Mutating an antibody Fv against an Acinetobacter initiator Rep domain protein

The starting design was an antibody Fv that sat against a largely helical face and an adjoining loop of its target, an initiator Rep protein domain-containing protein from Acinetobacter. All structures and binding outcomes here were computed, and none was checked at the bench.

Target sequence: MHSFSVKELDQLIENDLKEKKKSSKLLIGYKLFNDLMNDPKFYAEVTDSALSATKRKYKNLKIKITTDKYQLHFE

Starting Fv: VH: EVQLVESGGGLVQPGGSLRLSCAASGFIFDEDDIHWVRQAPGKGLEWVASIILIFGDTYYADSVKGRFTISADTSKNTAYLQMNSLRAEDTAVYYCAREGENKKSGEYQNYWGQGTLVTVSS VL: DIQMTQSPSSLSASVGDRVTITCRASQSISSYLAWYQQKPGKAPKLLIYSASKLQSGVPSRFSGSRSGTDFTLTISSLQPEDFATYYCQQDIKLPDTFGEGTKVEIK

Structure prediction before any mutation:
């Protein structure tokens, strides 16, 4: 079991929406992203969204992979 | 079992080029992170470049940006480091390293090759 | 860039001694610190990751700890095969940066 789960991510996304922050991007450190990609639902949604002109998305947020390896930040 | 074997090192003059290879043997190469780390004779370790295979994103140390290019060919289970405009300070043993997690167990995996020597000298 | 200051640069110890090596990070790295062992002519081998987690196959005489930005590698009872150079590495962000190394010599 990972120390940070897709369930926890989904909760953070729901909280961001409830606060009406109008975030459009999700900055994810590459090691955190690798952990999240082990979840089949996250993997499927991210890889399905790769057909978009703006690259991969999760729950309508554009994913930007970062070099702060464990970053998770809404923009 | 994963093994990494570096090759392509040698003696080259300043301004020259070399291409290093890191051949992997094992089950899966296409979702790991691959790194090049170098060690000048008698010195410590210096990170050079990384490729994040799941997206293909690449990152470079400032000392090599614009001169070195990391790449991978998953059909050949091999990563590469193209080194151009070589300088004396690039003289080092170059290691490739693989890191990732075992997908079933979650155990951290960190494997290094044996290194290949690059000497840049007039 | 995060600088890793490692000490001592070298030490000599007898088989059975307790050996302590330290690293200090120039800024917070949480617990994202690794310890490597390197023997002459060989690639580095991971011993400890996440400051205190023992890599599979590494003897339990090796341990790691953290106090703020100060990190410690401890060998509880030095063995002849522990003659090597040890490096710390911060693992929180690129560029990866390493300590200068600690050479452990056995008397």
């Amino acid at each position: 079991m990972h120390s940070f789960s897709v369930k926890e991510l989904d909760q953070l996304i729901e909280n961001d929406l409830k606060e009406k922050k109008k975030s459009s991007k999700l900055l994810i450190g590459y090691k955190l992203f690798n952990d999240l990609m082990n979840d089949p639902k996250f993997y499927a949604e991210v890889t399905d969204s790769a057909l978009s002109a703006t690259k991969r998305k999760y729950k309508n947020l554009k994913i930007k992979i970062t070099t702060d390896k464990y970053q998770l930040h809404f923009e | 079992e994963v093994q990494l074997v570096e090759s392509g090192g040698g003696l080259v003059q300043p301004g020259g080029s070399l291409r290093l290879s890191c051949a992997a043997s094992g089950f899966i190469f296409d979702e790991d992170d691959i790194h090049w780390v170098r060690q000048a004779p008698g010195k410590g370790l210096e990170w050079v470049a990384s490729i994040i295979l799941i997206f293909g994103d690449t990152y470079y140390a400032d000392s090599v940006k614009g001169r070195f290019t990391i790449s991978a060919d998953t059909s050949k289970n091999t990563a590469y480091l193209q080194m151009n405009s070589l300088r004396a300070e690039d003289t080092a043993v170059y290691y490739c390293a693989r890191e990732g997690e075992n997908k079933k167990s979650g155990e951290y995996q960190n494997y290094w090759g044996q290194g290949t020597l690059v000497t840049v000298s007039s | 860039d995060i600088q890793m200051t490692q000490s001592p640069s070298s030490l000599s110890a007898s088989v059975g001694d307790r050996v302590t090596i330290t690293c200090r990070a120039s800024q917070s790295i949480s617990s994202y610190l690794a310890w490597y062992q390197q023997k002459p002519g060989k690639a580095p081998k991971l011993l400890i990751y996440s400051a205190s987690k023992l890599q599979s196959g590494v003897p339990s005489r090796f341990s790691g700890s953290r106090s703020g930005t100060d990190f410690t590698l401890t060998i509880s009872s030095l063995q002849p095969e522990d003659f090597a150079t040890y490096y710390c590495q911060q693992d929180i962000k690129l560029p990866d940066t390493f300590g200068e190394g600690t050479k452990v010599e056995i008397k």

Binder residues are marked HC (heavy chain) or LC (light chain), and unmarked residues belong to the target. Numbering runs sequentially along each chain instead of following an antibody scheme.

HC Ile52 rested on Tyr30, HC Ile54 on Phe33 and Met37, and HC Phe55 on Phe33, Arg56 and Ile65. HC Glu99, LC Asp91 and LC Asp96 formed salt bridges with Lys31 and Lys69, while HC Glu101 lay near Asp35. LC Ile92 and LC Leu94 made backbone hydrogen bonds to Lys69 and Thr67. Each variant was built on, and compared with, the best design so far, called the baseline.

The first variant had phenylalanine in place of both HC Ile54 and LC Lys93, and predicted affinity fell sharply. The isoleucine had lain against Phe33 and Met37, and the lysine against Asp68. The variant could not be placed reliably on the target, so neither ring's contacts could be read, and neither could be blamed alone.

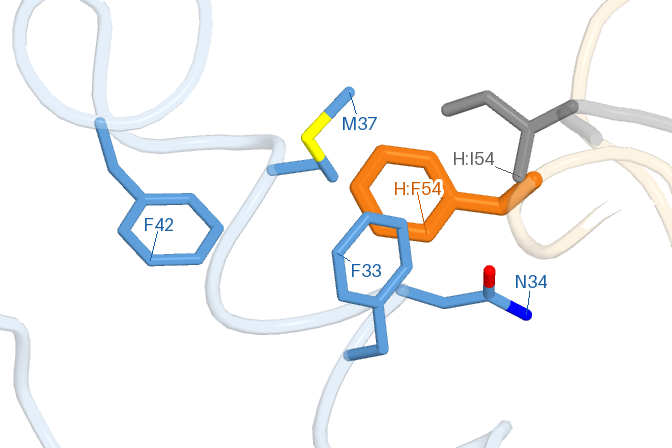
Phenylalanine in place of HC Ile54, overlaid on the earlier pose near Phe33, Asn34, Met37 and Phe42, with the old side chain gray, the new one orange and target residues blue. Only one of the repeated predictions is pictured each time, with dashes for its possible hydrogen bonds; the discussion ignores those that don't recur across predictions.

Valine in place of HC Ile52 and HC Glu99, phenylalanine in place of LC Lys93 and asparagine in place of LC Asp96 together caused a large predicted loss. No dependable binding geometry emerged. Besides altering the side chains against Tyr30 and Asp68, this set removed acids that had paired with Lys31 and Lys69, a plausible cost.

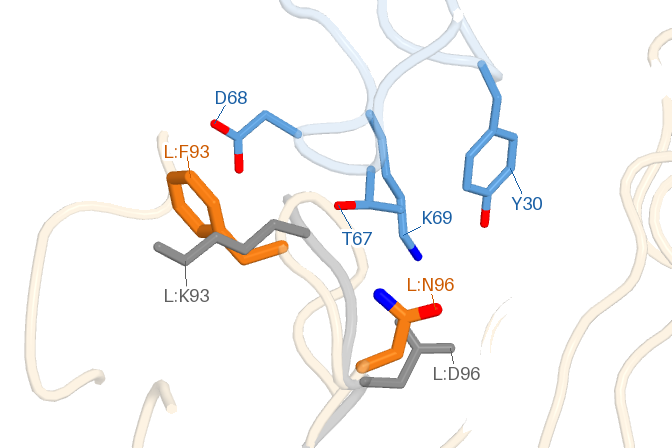
Phenylalanine in place of LC Lys93 and asparagine in place of LC Asp96, overlaid on the earlier pose near Tyr30, Thr67, Asp68 and Lys69.

With only phenylalanine in place of LC Tyr32, predicted affinity dropped steeply. The tyrosine had leaned on Tyr70, which phenylalanine should also be able to do, yet the pose became uncertain. The contacts did not explain why losing a hydroxyl cost so much.

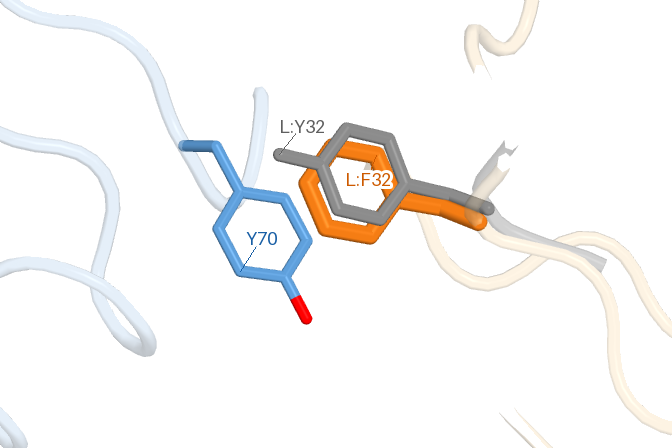
Phenylalanine in place of LC Tyr32, overlaid on the earlier pose beside Tyr70.

Glutamine in place of LC Lys93, also on its own, lowered predicted affinity greatly. The model no longer settled on a placement. Since the lysine had rested against acidic Asp68, its long, positively charged side chain may have suited that spot better than a neutral amide.

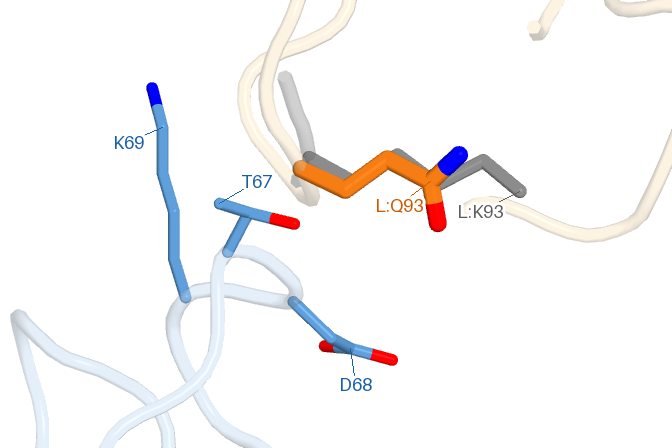
Glutamine in place of LC Lys93, with Thr67, Asp68 and Lys69.

The next variant combined leucine in place of HC Ile52, glutamate in place of HC Asp57, glutamine in place of LC Tyr32 and aspartate in place of LC Leu94. Predicted affinity fell a long way, with no trustworthy pose. HC Asp57 had only grazed Ile65, but the others had supported Tyr30 or Tyr70. LC Leu94 had nestled among Tyr30, Thr67 and Lys69, where partly burying an acid might have been costly, although no mutation was isolated.

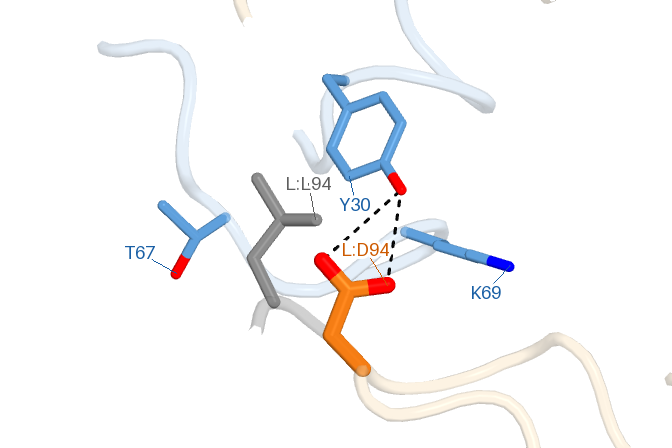
Aspartate in place of LC Leu94, with Tyr30, Thr67 and Lys69.

Threonine in place of HC Ile52, aspartate in place of HC Glu101, arginine in place of LC Lys93 and glutamate in place of LC Asp96 brought a steep predicted decline. Every charge was preserved, including the one near Asp35, but the placement was unreliable. Side-chain shape at Asp68 and Lys69 may have mattered, or the more polar neighbor for Tyr30.

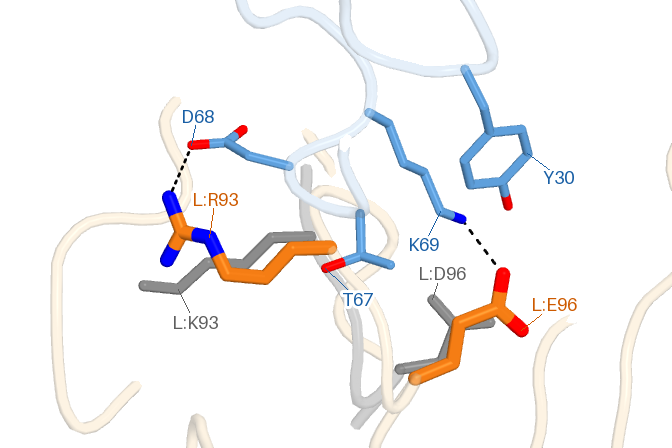
Arginine in place of LC Lys93 and glutamate in place of LC Asp96, with Tyr30, Thr67, Asp68 and Lys69.

Another variant carried tyrosine in place of HC Asp57, asparagine in place of HC Glu99, phenylalanine in place of LC Tyr32 and aspartate in place of LC Gln89. Its predicted affinity was far lower, and its position unresolved. HC Asp57 and LC Gln89 had merely brushed Ile65 and Lys69. The set also removed an acid paired with Lys31 and repeated the LC Tyr32 mutation that had been damaging alone.

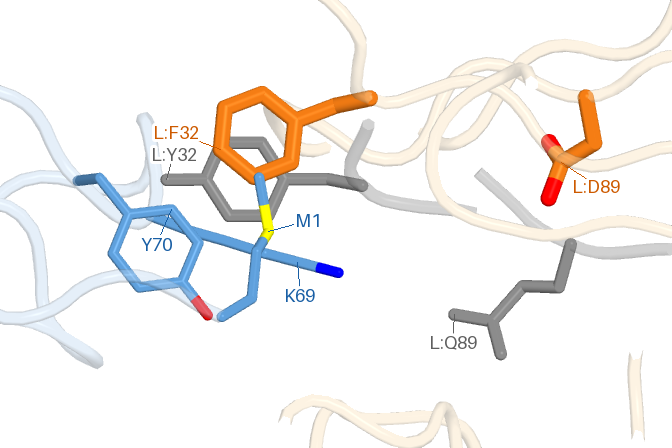
Phenylalanine in place of LC Tyr32 and aspartate in place of LC Gln89, with Met1, Lys69 and Tyr70.

When valine in place of HC Ile52 was paired with glutamate in place of LC Asp96, predicted affinity fell heavily. One side chain lost a carbon beside Tyr30, and the other gained one at the Lys69 salt bridge. With no credible pose to inspect, a tight fit at either site was only an inference. The starting design remained the baseline.

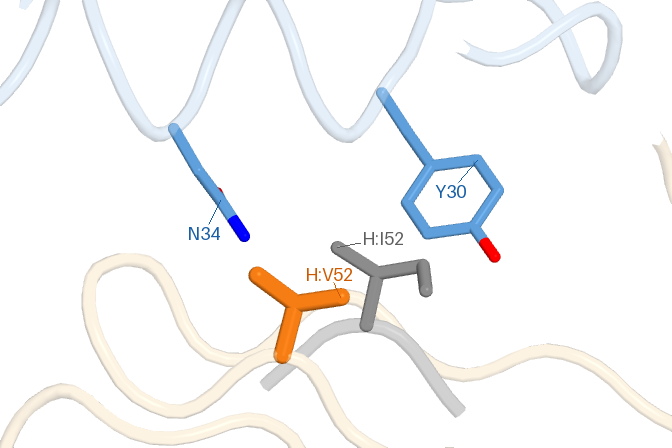
Valine in place of HC Ile52, with Tyr30 and Asn34.

Proline in place of HC Glu101, together with arginine in place of HC Lys104, raised predicted affinity. The glutamate had held a negative charge near Asp35, whereas the neutral proline just skimmed that residue. Neither lysine nor arginine at HC position 104 touched the target consistently. Relief of charge repulsion was therefore a reasonable explanation, though the mutations were not separated. Elsewhere, HC Asp57 gained a salt bridge with Arg56, and HC Phe55 lost contact with Ile65. Both mutations entered the baseline.

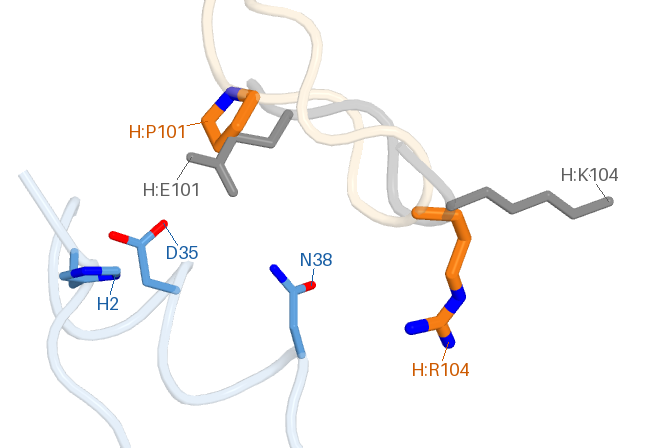
Proline in place of HC Glu101 and arginine in place of HC Lys104, with His2, Asp35 and Asn38.

On that background came phenylalanine in place of HC Ile54 alone, and predicted affinity rose. The isoleucine had by then been touching only Met37, while the ring reached Phe33, Met37, Val46 and Arg56. Neighboring HC Phe55 also picked up Ile63 and Ile65. The larger side chain apparently filled a mostly nonpolar hollow better, and it was kept. This cast suspicion on the LC Lys93 mutation in the first variant, although the backgrounds differed.

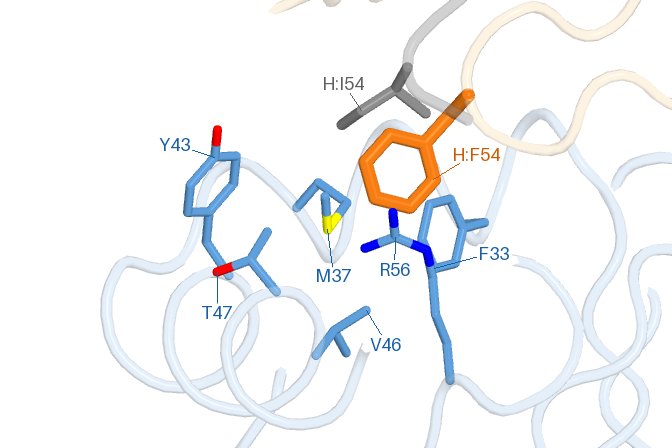
Phenylalanine in place of HC Ile54, with Phe33, Met37, Tyr43, Val46, Thr47 and Arg56.

Tyrosine in place of HC Phe55 and LC Lys53, leucine in place of HC Lys103 and histidine in place of LC Lys93 sent predicted affinity sharply down. HC Leu103 traded a faint contact with Asn38 for Met1, Ser3 and Asp35. LC Tyr53 settled onto Met1, and LC His93 kept Asp68 while hydrogen bonding to the Thr67 backbone. However, HC Tyr55 exchanged Ile63 for Arg56, HC Phe54 lost Phe33 and Val46, and HC Glu31 lost a hydrogen bond to Tyr43. The new contacts seemingly could not offset the disturbed hydrophobic patch.

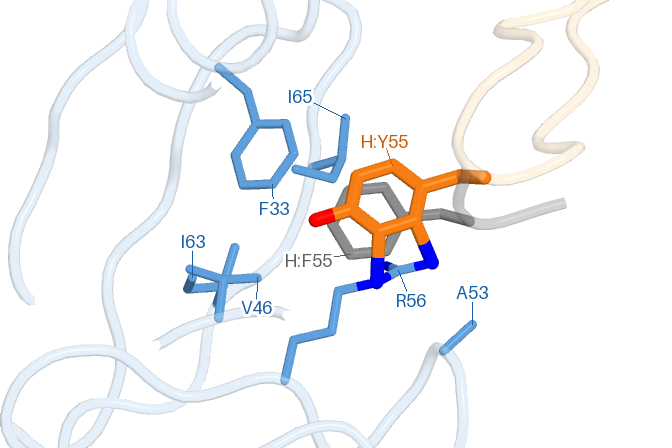
Tyrosine in place of HC Phe55, with Phe33, Val46, Ala53, Arg56, Ile63 and Ile65.

Leucine in place of HC Phe55, with nothing else changed, reduced predicted affinity. Like tyrosine, it kept Phe33 and Ile65 but touched Arg56 instead of Ile63. HC Phe54 again lost Val46, and the bond from HC Glu31 to Tyr43 disappeared. The two variants suggested that a plain aromatic ring fitted best here and helped seat its neighbor.

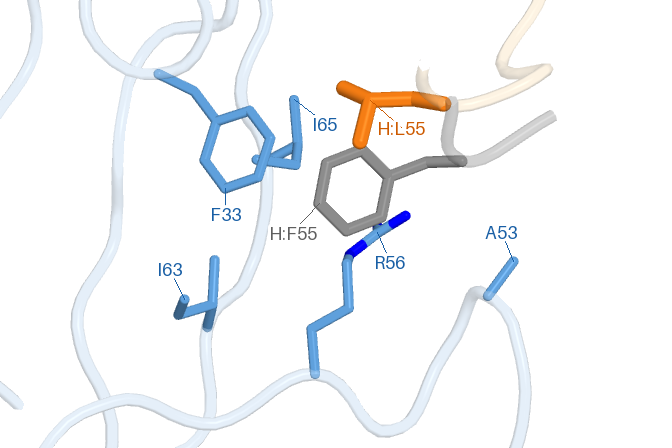
Leucine in place of HC Phe55, with Phe33, Ala53, Arg56, Ile63 and Ile65.

A single isoleucine in place of LC Asp96 produced a large fall in predicted affinity and left the pose in doubt. A hydrocarbon side chain could not replace the salt bridge to Lys69. Variants containing asparagine or glutamate here had also fared badly, consistent with a need for both charge and short reach, though those carried other mutations.

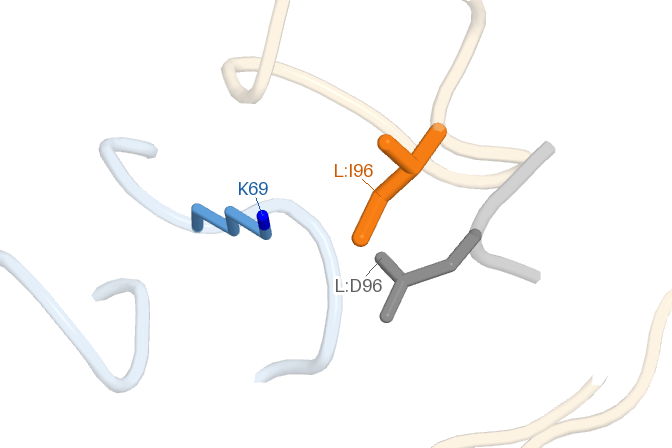
Isoleucine in place of LC Asp96, beside Lys69.

Serine in place of HC Asn102, alanine in place of HC Lys103, threonine in place of HC Gly106 and isoleucine in place of LC Leu94 lifted predicted affinity. The old HC residues had at most grazed Asn38. Now the backbone of HC Ser102 hydrogen bonded to it, HC Thr106 rested against it, and HC Ala103 met Met37. HC Pro101 gained contacts with Lys31 and Asp35, plus a backbone hydrogen bond to Asn34. LC Ile94 gave up Tyr30 and Lys69 but kept its packing and backbone bond with Thr67. The smaller residues at HC positions 102 and 103 may have let the loop lie closer to the helix, but no mutation could be credited alone. All four joined the baseline.

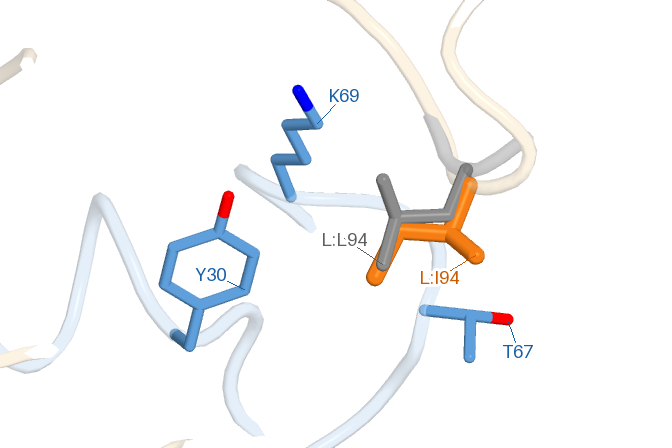
Isoleucine in place of LC Leu94, with Tyr30, Thr67 and Lys69.

Next came aspartate in place of HC Tyr59, alanine in place of HC Pro101, histidine in place of HC Ser105 and leucine in place of LC Tyr32. Predicted affinity plunged, and no convincing placement remained. The tyrosines had covered Thr67 and Tyr70, with LC Tyr32 also hydrogen bonding to His2. The proline had touched Met1, Lys31, Asn34 and Asp35, and the serine backbone had bonded to Asn38. Any of these changes could have contributed.

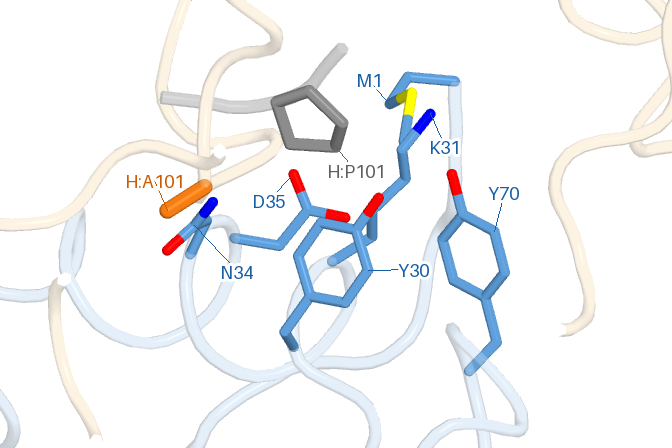
Alanine in place of HC Pro101, overlaid on the earlier pose near Met1, Tyr30, Lys31, Asn34, Asp35 and Tyr70.

With asparagine in place of HC Phe54 and aspartate in place of HC Ser105, predicted affinity fell markedly. The ring's packing against Phe33, Met37, Val46, Thr47 and Arg56 gave way to a hydrogen bond with Asn34, and HC Asp105 lost the bond to Asn38. The Fv shifted, gaining polar contacts with Lys31 and Arg56 but loosening its hold on Tyr30 and Ile63. Those polar gains appeared to be a poor exchange for nonpolar packing.

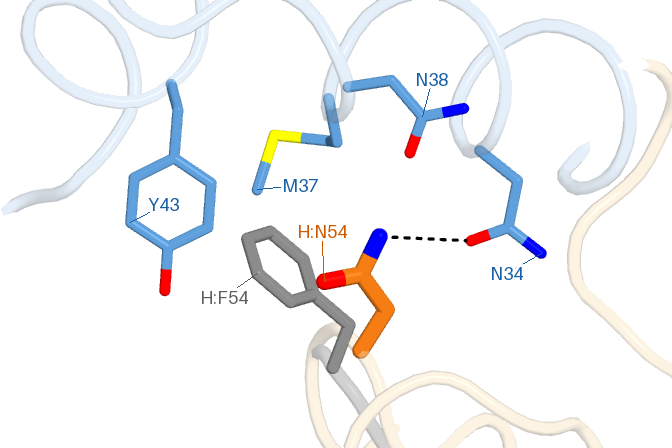
Asparagine in place of HC Phe54, with the old binder overlaid on the new pose near Asn34, Met37, Asn38 and Tyr43.

Glutamine in place of HC Phe54, tested alone, also cut predicted affinity severely. It made only glancing contact with Asn34 and Met37. The pose moved again, separating HC His35 from Tyr30, HC Phe55 from Ile63 and HC Pro101 from Lys31. This supported the idea that the ring anchored the surrounding interface.

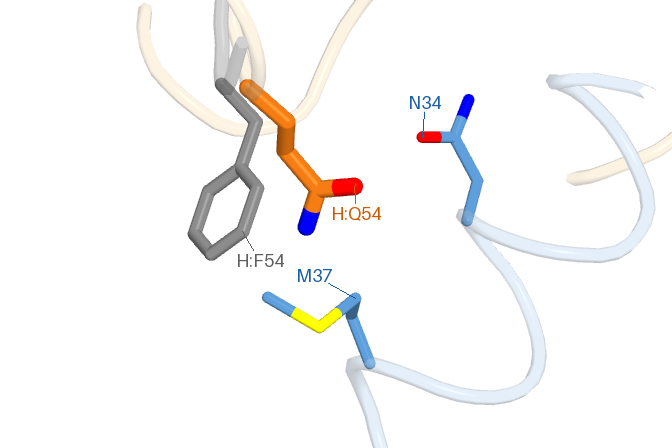
Glutamine in place of HC Phe54, with the old binder overlaid on the new pose near Asn34 and Met37.

The best design overall carried HC Phe54, Pro101, Ser102, Ala103, Arg104 and Thr106, plus LC Ile94. Its predicted affinity was far above that of the start, although its modeled interface was only moderately certain.

Final Fv: VH: EVQLVESGGGLVQPGGSLRLSCAASGFIFDEDDIHWVRQAPGKGLEWVASIILFFGDTYYADSVKGRFTISADTSKNTAYLQMNSLRAEDTAVYYCAREGPSARSTEYQNYWGQGTLVTVSS VL: DIQMTQSPSSLSASVGDRVTITCRASQSISSYLAWYQQKPGKAPKLLIYSASKLQSGVPSRFSGSRSGTDFTLTISSLQPEDFATYYCQQDIKIPDTFGEGTKVEIK

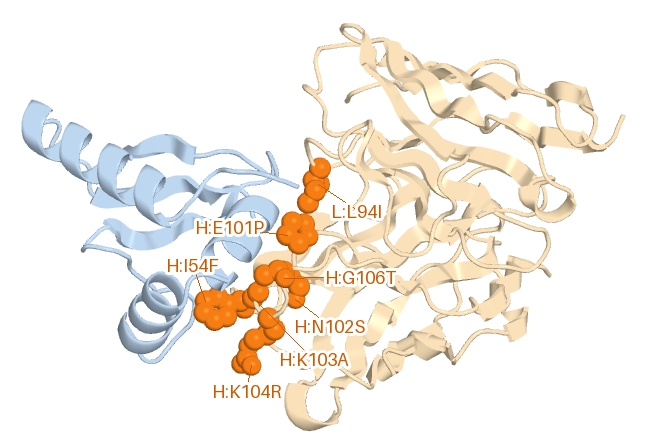
The final complex, with the target pale blue, the binder pale orange and side chains that differ from the start as orange spheres.

For this target, the predictions favored phenylalanine at HC positions 54 and 55, covering the patch around Phe33, Met37, Val46, Ile63 and Ile65. They favored keeping the acids that faced Lys31 and Lys69, most clearly LC Asp96, along with LC Lys93 against Asp68, LC Tyr32 against Tyr70 and the backbone bonds to Thr67 and Lys69. On evidence from combined mutations only, they also favored isoleucine at HC position 52 against Tyr30, neutral proline near Asp35, and compact HC loop residues along Met37 and Asn38. They argued against polar amides in the hydrophobic hollow, an acid beside Asp35, and assuming that a conservative swap at an established contact would be harmless.